# Side-chain replacements in a minibinder against a twin-arginine translocation pathway signal protein

The target was the Lactobacillaceae protein annotated as twin-arginine translocation pathway signal, or possibly one domain of it.

Target sequence: MADEQNALVLYFSWSGNTKRAAQQVQRLSGADIEEIQPVVPYSSDYQAAGKRAEGEKDQAIHPEIRPLTSDLTAYDVIYVGFPTWWYQPPMIIHSLFEQNDFKGKRIIPFVTSASSSVTDSVPVLQQLATAAGAELEQGFTANKPRIIEKYFK

Starting binder sequence: SGKEKIAWIRRQVEKEDGLLVGGLDDIAPDPESAAIEAEVKSMGVASMTREELIKFINATLDQAERGEISAERARKTIQFALRFWREAQEAAQ

The predicted pose of the binder on its target:
């Protein structure tokens, strides 16, 4: 069970799958919640979004996100949720860490995926957390409600 | 163009030994996707060998190329099949 520290859920969702998971994490943890918004939204068309994401990954493009409305200084624990794209976090997650100050935060990742797991994203997340002065904690693959419930006991 | 969509999906499948679907490993939680997931689960994909799974993936893409199923349905079918197969492999260790 999470400590009595103040917690925030930050998530990026394209298909709605991560949004569903983030809402459950918020309910179970009592955290506040905010969606990460890219300045230029991804197309709802799979191939168009996929081609853009492939280009971002291959060219190390970190798409700009809108400023967060949440004040990060108010939170000790940040749940960071996203779908698995190309067996890693979507490049917008790099932007999240670059555009905001996560120093001293405990980062708990949760991912959604059809065929992969949070483990696939750990190498990138560890790099981002270390560069930010944050602590990456064990996350979970949030594909099903019962897995999310299990994480929170 | 349905053909262009299938070609792109096939390329994503082929990049990692024919068993990885690169791109967006991300399926919307809608009733149609749930129905596809249930259908794939019933096909016994979890008990397939690696070679049988590769044949299943290619057969699914061939169906889409012939217009028998949409590119979107083919992609979702493949992604769910990979999930069930990988889960079974991990359980067997």
């Amino acid at each position: 069970m999470a400590d009595e520290q103040n917690a925030l859920v930050l998530y990026f969702s394209w298909s709605g799958n991560t949004k569903r998971a983030a809402q459950q994490v918020q309910r179970l943890s009592g955290a506040d919640i905010e969606e990460i918004q890219p300045v230029v939204p991804y197309s709802s068309d799979y191939q168009a979004a996929g081609k853009r994401a492939e280009g971002e990954k291959d060219q190390a493009i970190h798409p700009e996100i809108r400023p967060l409305t949440s004040d990060l200084t108010a939170y000790d624990v940040i749940y960071v949720g996203f779908p698995t794209w190309w067996y890693q976090p979507p490049m917008i997650i790099h932007s999240l860490f670059e555009q905001n100050d996560f120093k001293g935060k405990r980062i708990i990742p949760f991912v959604t995926s059809a065929s992969s797991s949070v483990t696939d994203s750990v190498p990138v997340l560890q790099q981002l957390a270390t560069a930010a002065g944050a602590e990456l904690e064990q996350g979970f693959t949030a594909n099903k409600p019962r897995i999310i419930e299990k994480y929170f006991k | 163009s349905g053909k262009e969509k299938i070609a792109w999906i096939r390329r994503q499948v082929e990049k990692e030994d024919g068993l990885l679907v690169g791109g967006l490993d991300d399926i919307a939680p809608d009733p149609e996707s749930a129905a596809i997931e249930a259908e794939v689960k019933s096909m016994g994909v979890a008990s397939m060998t690696r070679e049988e799974l590769i044949k299943f993936i290619n057969a699914t893409l061939d169906q889409a190329e012939r217009g028998e199923i949409s590119a979107e349905r083919a992609r979702k079918t493949i992604q769910f099949a990979l999930r069930f197969w990988r889960e079974a492999q991990e359980a067997a260790q």

Every structure and every verdict on binding here came from prediction, not measurement.

Variant 1. The starting binder, the first template, received p.Val21Trp and p.Arg83Tyr. Its loop residue Val21 had made a backbone hydrogen bond to target Tyr87, while Arg83, in helix 4, had lain against target Ala114 and Ser115 and hydrogen-bonded to the Ala114 backbone. Predicted binding was much weaker. The variant could not be placed reliably on the target; added bulk or loss of the arginine's bond might have been responsible.

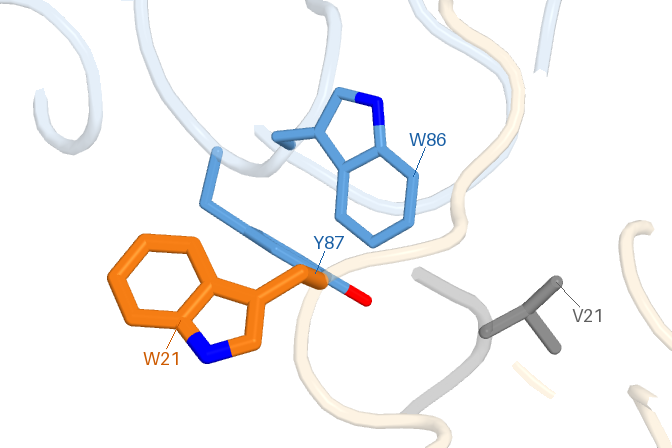
The p.Val21Trp replacement, with the old side chain gray, the new one orange, and target Trp86 and Tyr87 blue. Dashes in these pictures mark polar contacts in a single prediction; the text goes by what most predictions agree on, which may be fewer bonds.

Variant 2. The replacements were p.Asp26Glu and p.Arg86Lys. In the binder's loop, Asp26 had touched target Trp14 and Pro83 and hydrogen-bonded to Ser15 and Trp85; in helix 4, Arg86 had bonded to the backbone of target Ser115. The modelled interface improved, and this became the template. Glu26 kept the aspartate's contacts and also packed against target Trp85, while Lys86 rested on target Ser115. The longer acid may have fitted better, though neither replacement was tested alone.

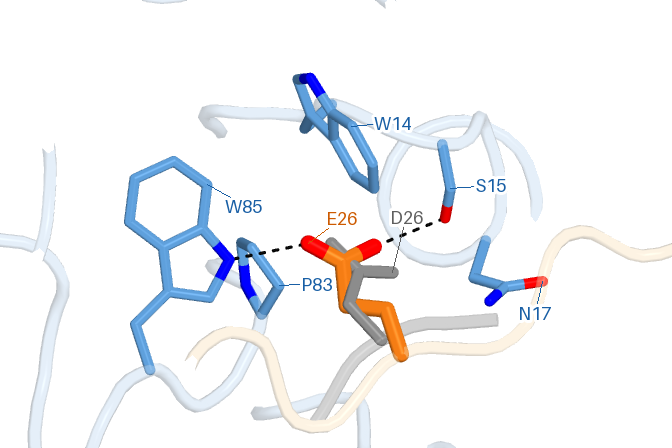
The p.Asp26Glu replacement among target Trp14, Ser15, Asn17, Pro83 and Trp85.

Variant 3. With p.Lys86Ile, a branched hydrophobic residue replaced the lysine lying against target Ser115. This was predicted to impair binding. Ile86 still touched that serine, but binder Trp8 lost its contacts with target Gly50, Lys51 and Glu54. A flexible, charged side chain probably suited this polar spot better, although the local contacts did not explain the difference.

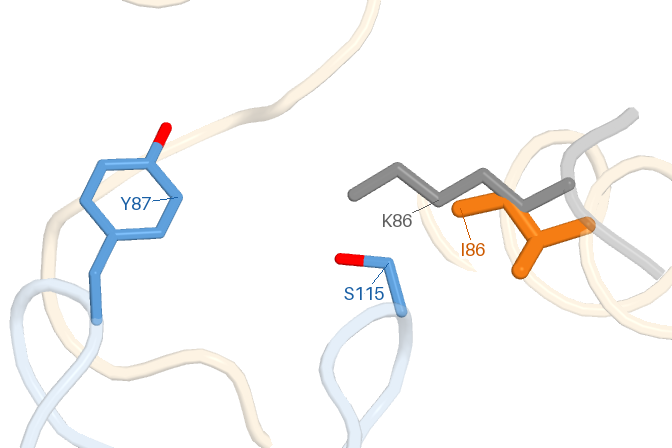
The p.Lys86Ile replacement with target Tyr87 and Ser115.

Variant 4. Here p.Gly22Val was paired with p.Gln79Asn. The binder's loop glycine had only grazed target Tyr46, Trp86 and Tyr87, and its helix 4 glutamine had packed against target Ala114. Predicted binding was reduced. Asn79 still reached that alanine, Val22 found no lasting partner, and binder Trp8 and Pro29 lost contact with target Gln47 and Asn17, respectively. A shift in the loop was one possible cause.

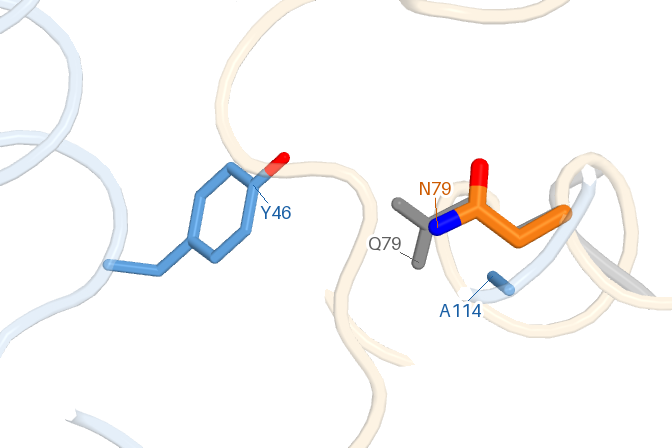
The p.Gln79Asn replacement with target Tyr46 and Ala114.

Variant 5. The single replacement p.Glu16Asp shortened a loop residue that had made only glancing contact with target Tyr87. Predicted binding was stronger, and the aspartate was carried forward. Asp16 formed a hydrogen bond to that tyrosine, although a few contacts elsewhere lapsed. Because the charge was the same, the benefit probably came from where the shorter side chain held its carboxylate.

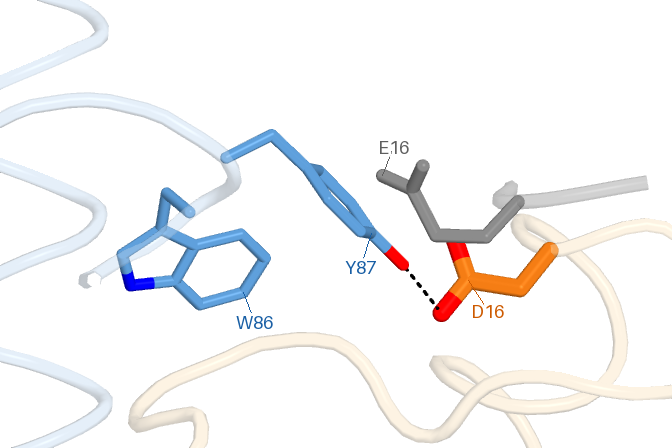
The p.Glu16Asp replacement beside target Trp86 and Tyr87.

Variant 6. In helix 1, p.Glu4Asn put a neutral amide in place of an acid that had scarcely reached target Gln47. The modelled interface deteriorated sharply. No dependable binding arrangement emerged, a result that so faint a contact could not explain. The charge may have mattered, or asparagine, which favors helices less than glutamate does, may have unsettled the helix.

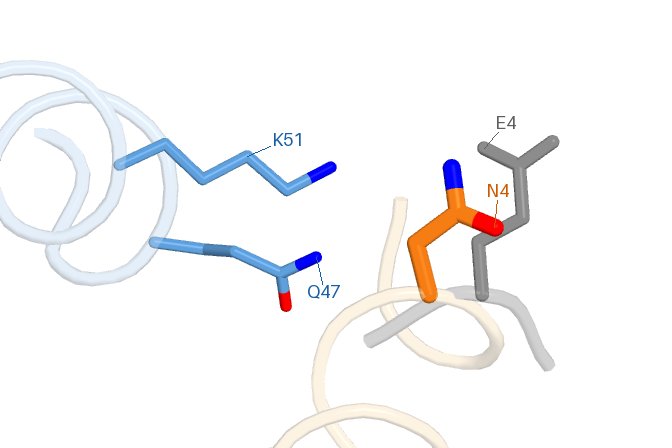
The p.Glu4Asn replacement with target Gln47 and Lys51.

Variant 7. This variant combined p.Glu4Thr with p.Glu87Tyr. Binder Glu4 had brushed target Gln47, and Glu87, in helix 4, had formed a salt bridge with target Lys144. The pair was expected to hurt binding greatly, and the binder's position became uncertain. Tyrosine could not preserve the salt bridge, but variant 6 suggested that losing Glu4 might have been enough by itself.

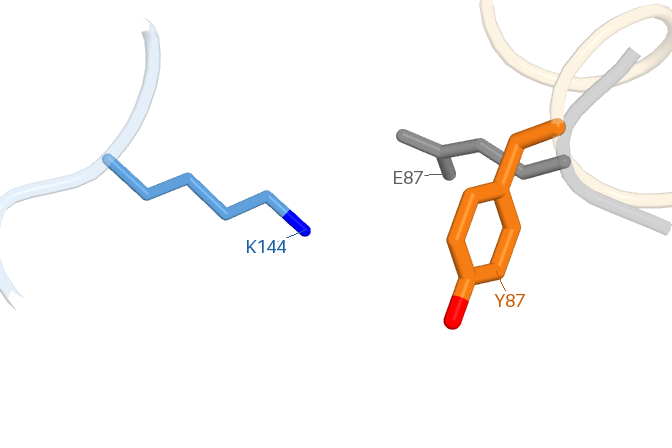
The p.Glu87Tyr replacement with target Lys144.

Variant 8. Next came p.Gly22Tyr and p.Lys86Thr, at the glycine skirting target Tyr46, Trp86 and Tyr87 and the lysine touching target Ser115. Predicted binding was greatly reduced. Tyr22 packed against target Tyr46, but Thr86 hardly reached the serine, and binder Lys5 lost its salt bridge to target Asp45. The new aromatic contact apparently did not make up for losing glycine's flexibility, lysine's reach, or both.

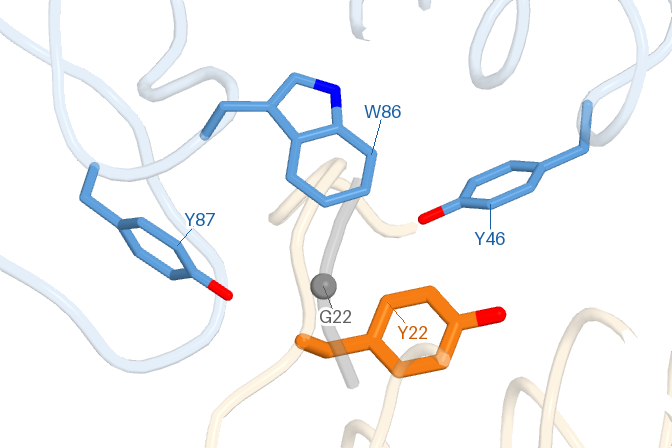
The p.Gly22Tyr replacement among target Tyr46, Trp86 and Tyr87.

Variant 9. Two helix 4 arginines changed through p.Arg75Lys and p.Arg83Val. Arg75 had leaned on target Tyr46; Arg83 had packed against target Ala114 and hydrogen-bonded to the backbones of Ser113 and Ala114. Together they were predicted to impair binding severely, and no trustworthy complex was obtained. As in variant 1, the loss of arginine's bonds to the target backbone was a plausible cause, but Arg83 was never replaced alone.

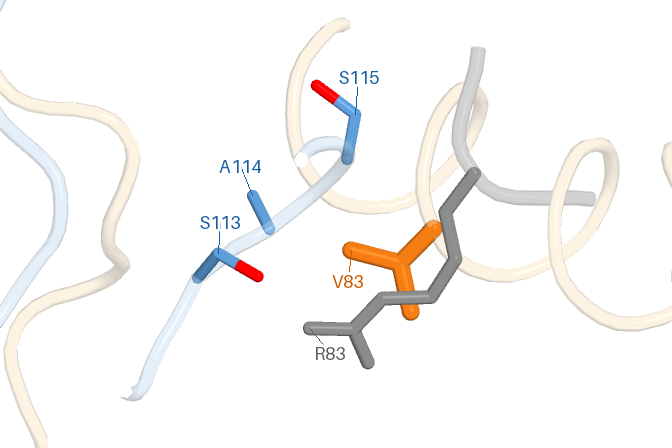
The p.Arg83Val replacement with target Ser113, Ala114 and Ser115.

Variant 10. This time p.Gly22Val stood alone, at the loop position lightly touching target Tyr46, Trp86 and Tyr87. Predicted binding was far weaker, with no reliable placement of the binder. Glycine permits backbone angles that are difficult for other residues, and the loop may have needed them. Variant 4 had suffered less from this replacement, but it had a different template and a second change.

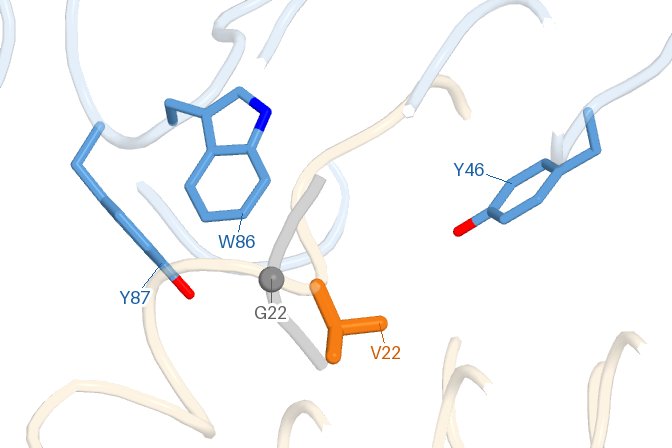
The p.Gly22Val replacement with target Tyr46, Trp86 and Tyr87.

Variant 11. The loop received p.Leu20Gly and p.Leu24Met. Leu20 had lacked a consistent target contact, whereas Leu24 had nestled among target Trp14, Tyr46, Ala49, Gly50 and Trp85, its backbone bonded to Tyr46. Predicted binding was improved, and both replacements entered the template. Met24 kept those contacts and added target Trp86, while Gly20 just brushed target Tyr87. Binder Trp8 and Gln12 gained hydrogen bonds to target Glu54. Flexible methionine may have filled the aromatic pocket better, though its effect could not be separated from that of Gly20.

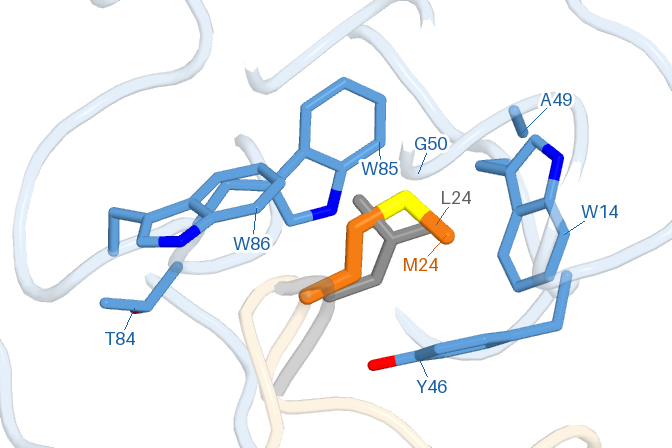
The p.Leu24Met replacement among target Trp14, Tyr46, Ala49, Gly50, Trp85 and Trp86.

Variant 12. The replacements p.Gln12His and p.Glu26Lys came together. Gln12, in binder helix 1, had hydrogen-bonded to target Glu54 and Trp86; binder Glu26 had bonded to target Ser15 and Trp85 while touching Trp14 and Pro83. The modelled interface deteriorated badly, leaving no credible docking arrangement. Lysine's ammonium group cannot accept hydrogen bonds as a carboxylate does, which offered one explanation, although the histidine may also have contributed.

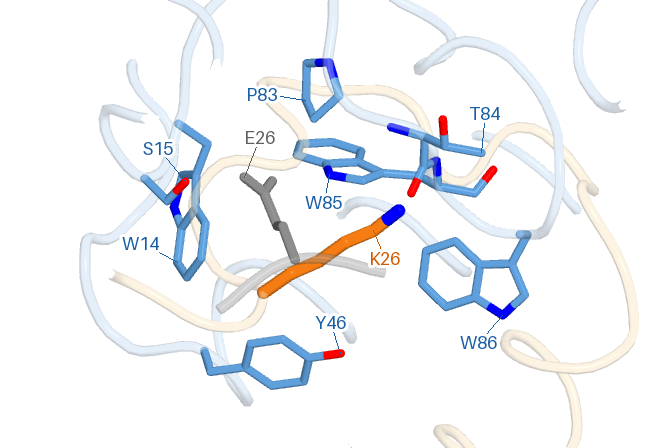
The p.Glu26Lys replacement with target Trp14, Ser15, Pro83 and Trp85.

Variant 13. With p.Gly23Phe, a ring was added to a loop residue whose backbone had hydrogen-bonded to that of target Trp86. This was expected to hurt binding. Phe23 kept the bond and packed against target Tyr46 and Trp86, but binder Gly22 switched its backbone bond from the tyrosine to the tryptophan, and binder Lys86 lost a hydrogen bond to target Ser115. Making room for the ring probably cost more than its packing returned.

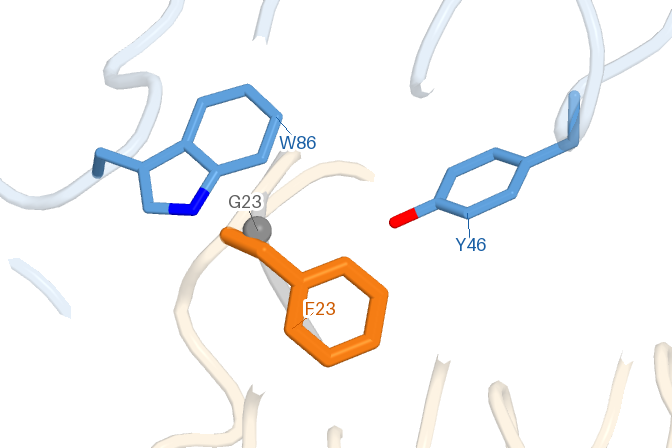
The p.Gly23Phe replacement beside target Tyr46 and Trp86.

Variant 14. The replacement p.Asp25Val altered a loop residue whose backbone had paired with those of target Thr84 and Ala114. Its side chain had hydrogen-bonded to the backbones of target Ser115 and Ser116 and to the Ser116 hydroxyl. Predicted binding was much weaker, and the complex could not be modelled with confidence. That target loop seemed to cradle a carboxylate, and valine's side chain offered its hydrogen-bond donors no partner.

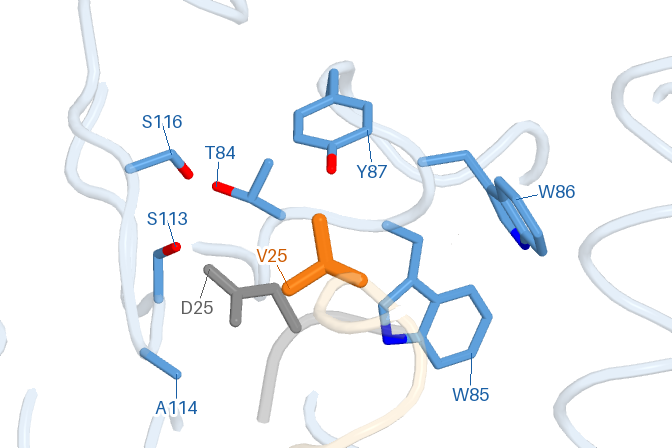
The p.Asp25Val replacement with target Thr84, Ser113, Ala114 and Ser116.

Variant 15. On its own, p.Glu26Leu replaced the acid that had touched target Trp14 and Pro83 and bonded to Ser15 and Trp85. It was predicted to impair binding heavily. No convincing bound structure remained. Since both aspartate and glutamate had supported an interface here, the site probably needed hydrogen-bond acceptors as well as packing.

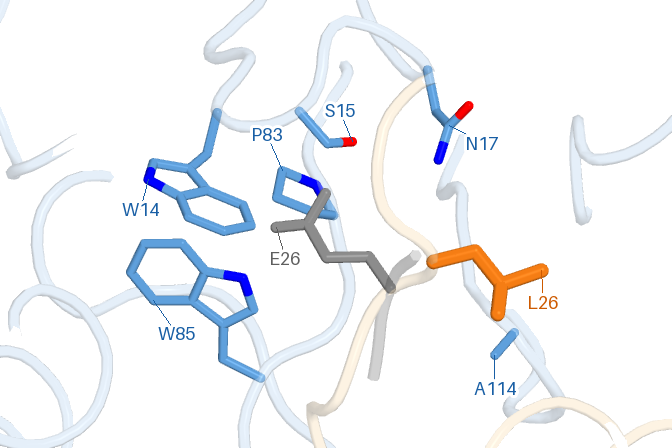
The p.Glu26Leu replacement with target Trp14, Ser15, Pro83 and Trp85.

Variant 16. Through p.Met24Asp, an acid replaced the methionine surrounded by target Trp14, Tyr46, Ala49, Gly50, Trp85 and Trp86. Predicted binding was drastically reduced, and the binder had no well-defined position. Burying a charge is costly, so a short carboxylate was probably a poor match for a pocket that had accepted leucine and methionine.

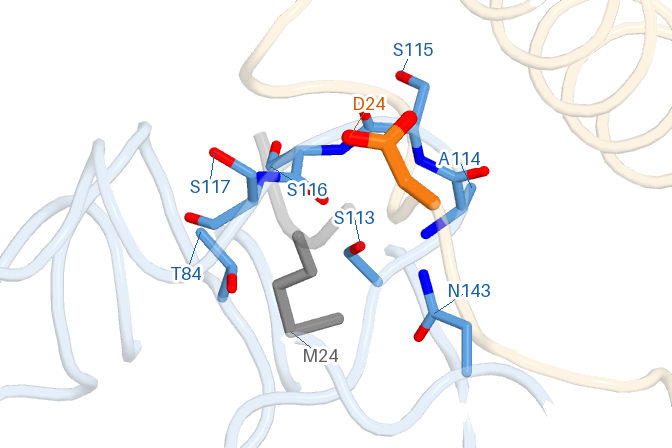
The p.Met24Asp replacement with target Thr84, Ser113, Ala114, Ser115 and Ser116.

Variant 17. Farther along the loop, p.Ala28Glu lengthened a residue that had only skimmed target Ser15. The modelled interface improved, making this the template. Glu28 packed against target Trp14 without forming a new salt bridge or hydrogen bond to the target. Its extra reach may have let it lie along the ring while keeping its charge in water.

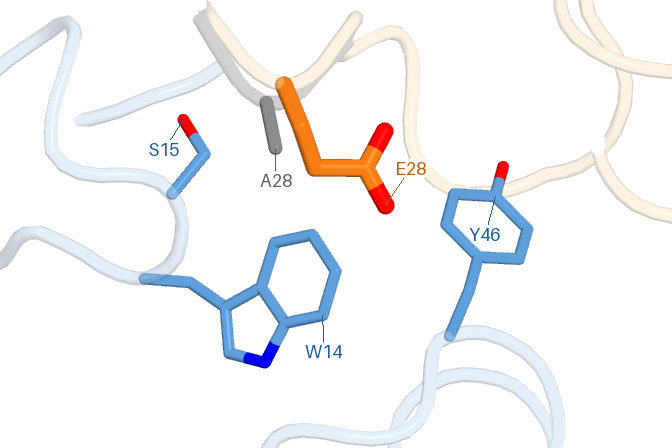
The p.Ala28Glu replacement with target Trp14, Ser15 and Tyr46.

Variant 18. Two tyrosines entered the loop as p.Asp25Tyr and p.Pro29Tyr. The aspartate had hydrogen-bonded to target Thr84, Ala114, Ser115 and Ser116, and the proline had rested on target Ser15 and Arg20. Predicted binding was far weaker. Tyr29 still touched the arginine, but Tyr25 sat among target Trp14, Tyr46, Gly50, Trp85 and Trp86, where binder Met24 had been. Binder Trp8 and Gln12 also lost their hydrogen bonds to the target. The loop had apparently slipped out of register, perhaps for want of its aspartate anchor.

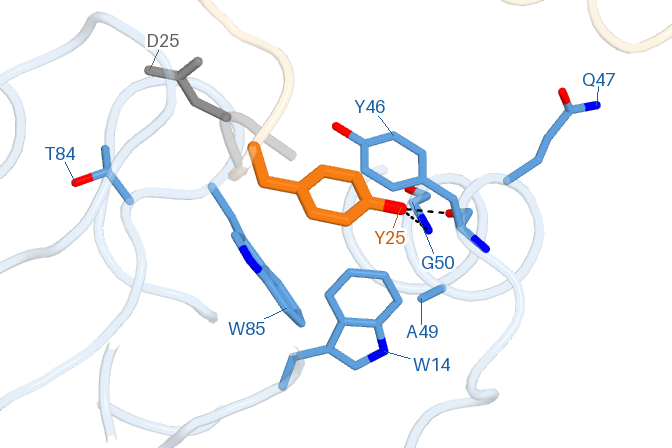
The p.Asp25Tyr replacement among target Trp14, Tyr46, Gly50 and Trp85.

The best design overall was variant 17, carrying p.Glu16Asp, p.Leu20Gly, p.Leu24Met, p.Asp26Glu, p.Ala28Glu and p.Arg86Lys. Its interface was modelled with confidence, and its predicted binding was much stronger than that of the starting binder.

Final binder sequence: SGKEKIAWIRRQVEKDDGLGVGGMDEIEPDPESAAIEAEVKSMGVASMTREELIKFINATLDQAERGEISAERARKTIQFALRFWKEAQEAAQ

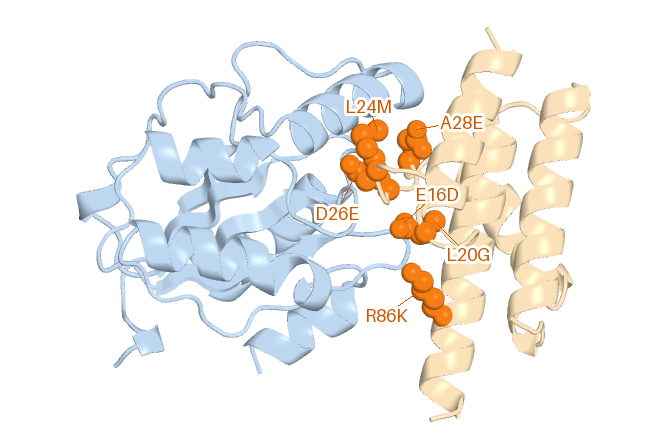
The whole final complex, with the target pale blue, the binder pale orange, and side chains that differ from the start as orange spheres.

For this target, the predictions favored a binder loop built around three neighbors. Position 24 called for a hydrophobic side chain, methionine in the best design, in the target's aromatic pocket. Position 25 called for aspartate against target Ser115 and Ser116, and position 26 for an acid bonding to target Ser15 and Trp85. Around that core, the models preferred binder Asp16 beside target Tyr87 and binder Glu28 against target Trp14.

The helices supported the loop in the modelled complex. Binder Trp8, Gln12 and Lys15 gathered around target Glu54, and binder Lys5 paired with target Asp45. Long, basic side chains at binder positions 83 and 86 met target Ala114 and Ser115.

The predictions argued against putting bulk on binder Gly22 or Gly23, placing an acid at position 24, removing the acids at 25 or 26, and replacing Glu4 despite its slight contact. Replacing binder Arg83 or Glu87 also looked risky, though that evidence came only from paired changes. Extra aromatic packing was not favored when it came at the expense of existing polar contacts.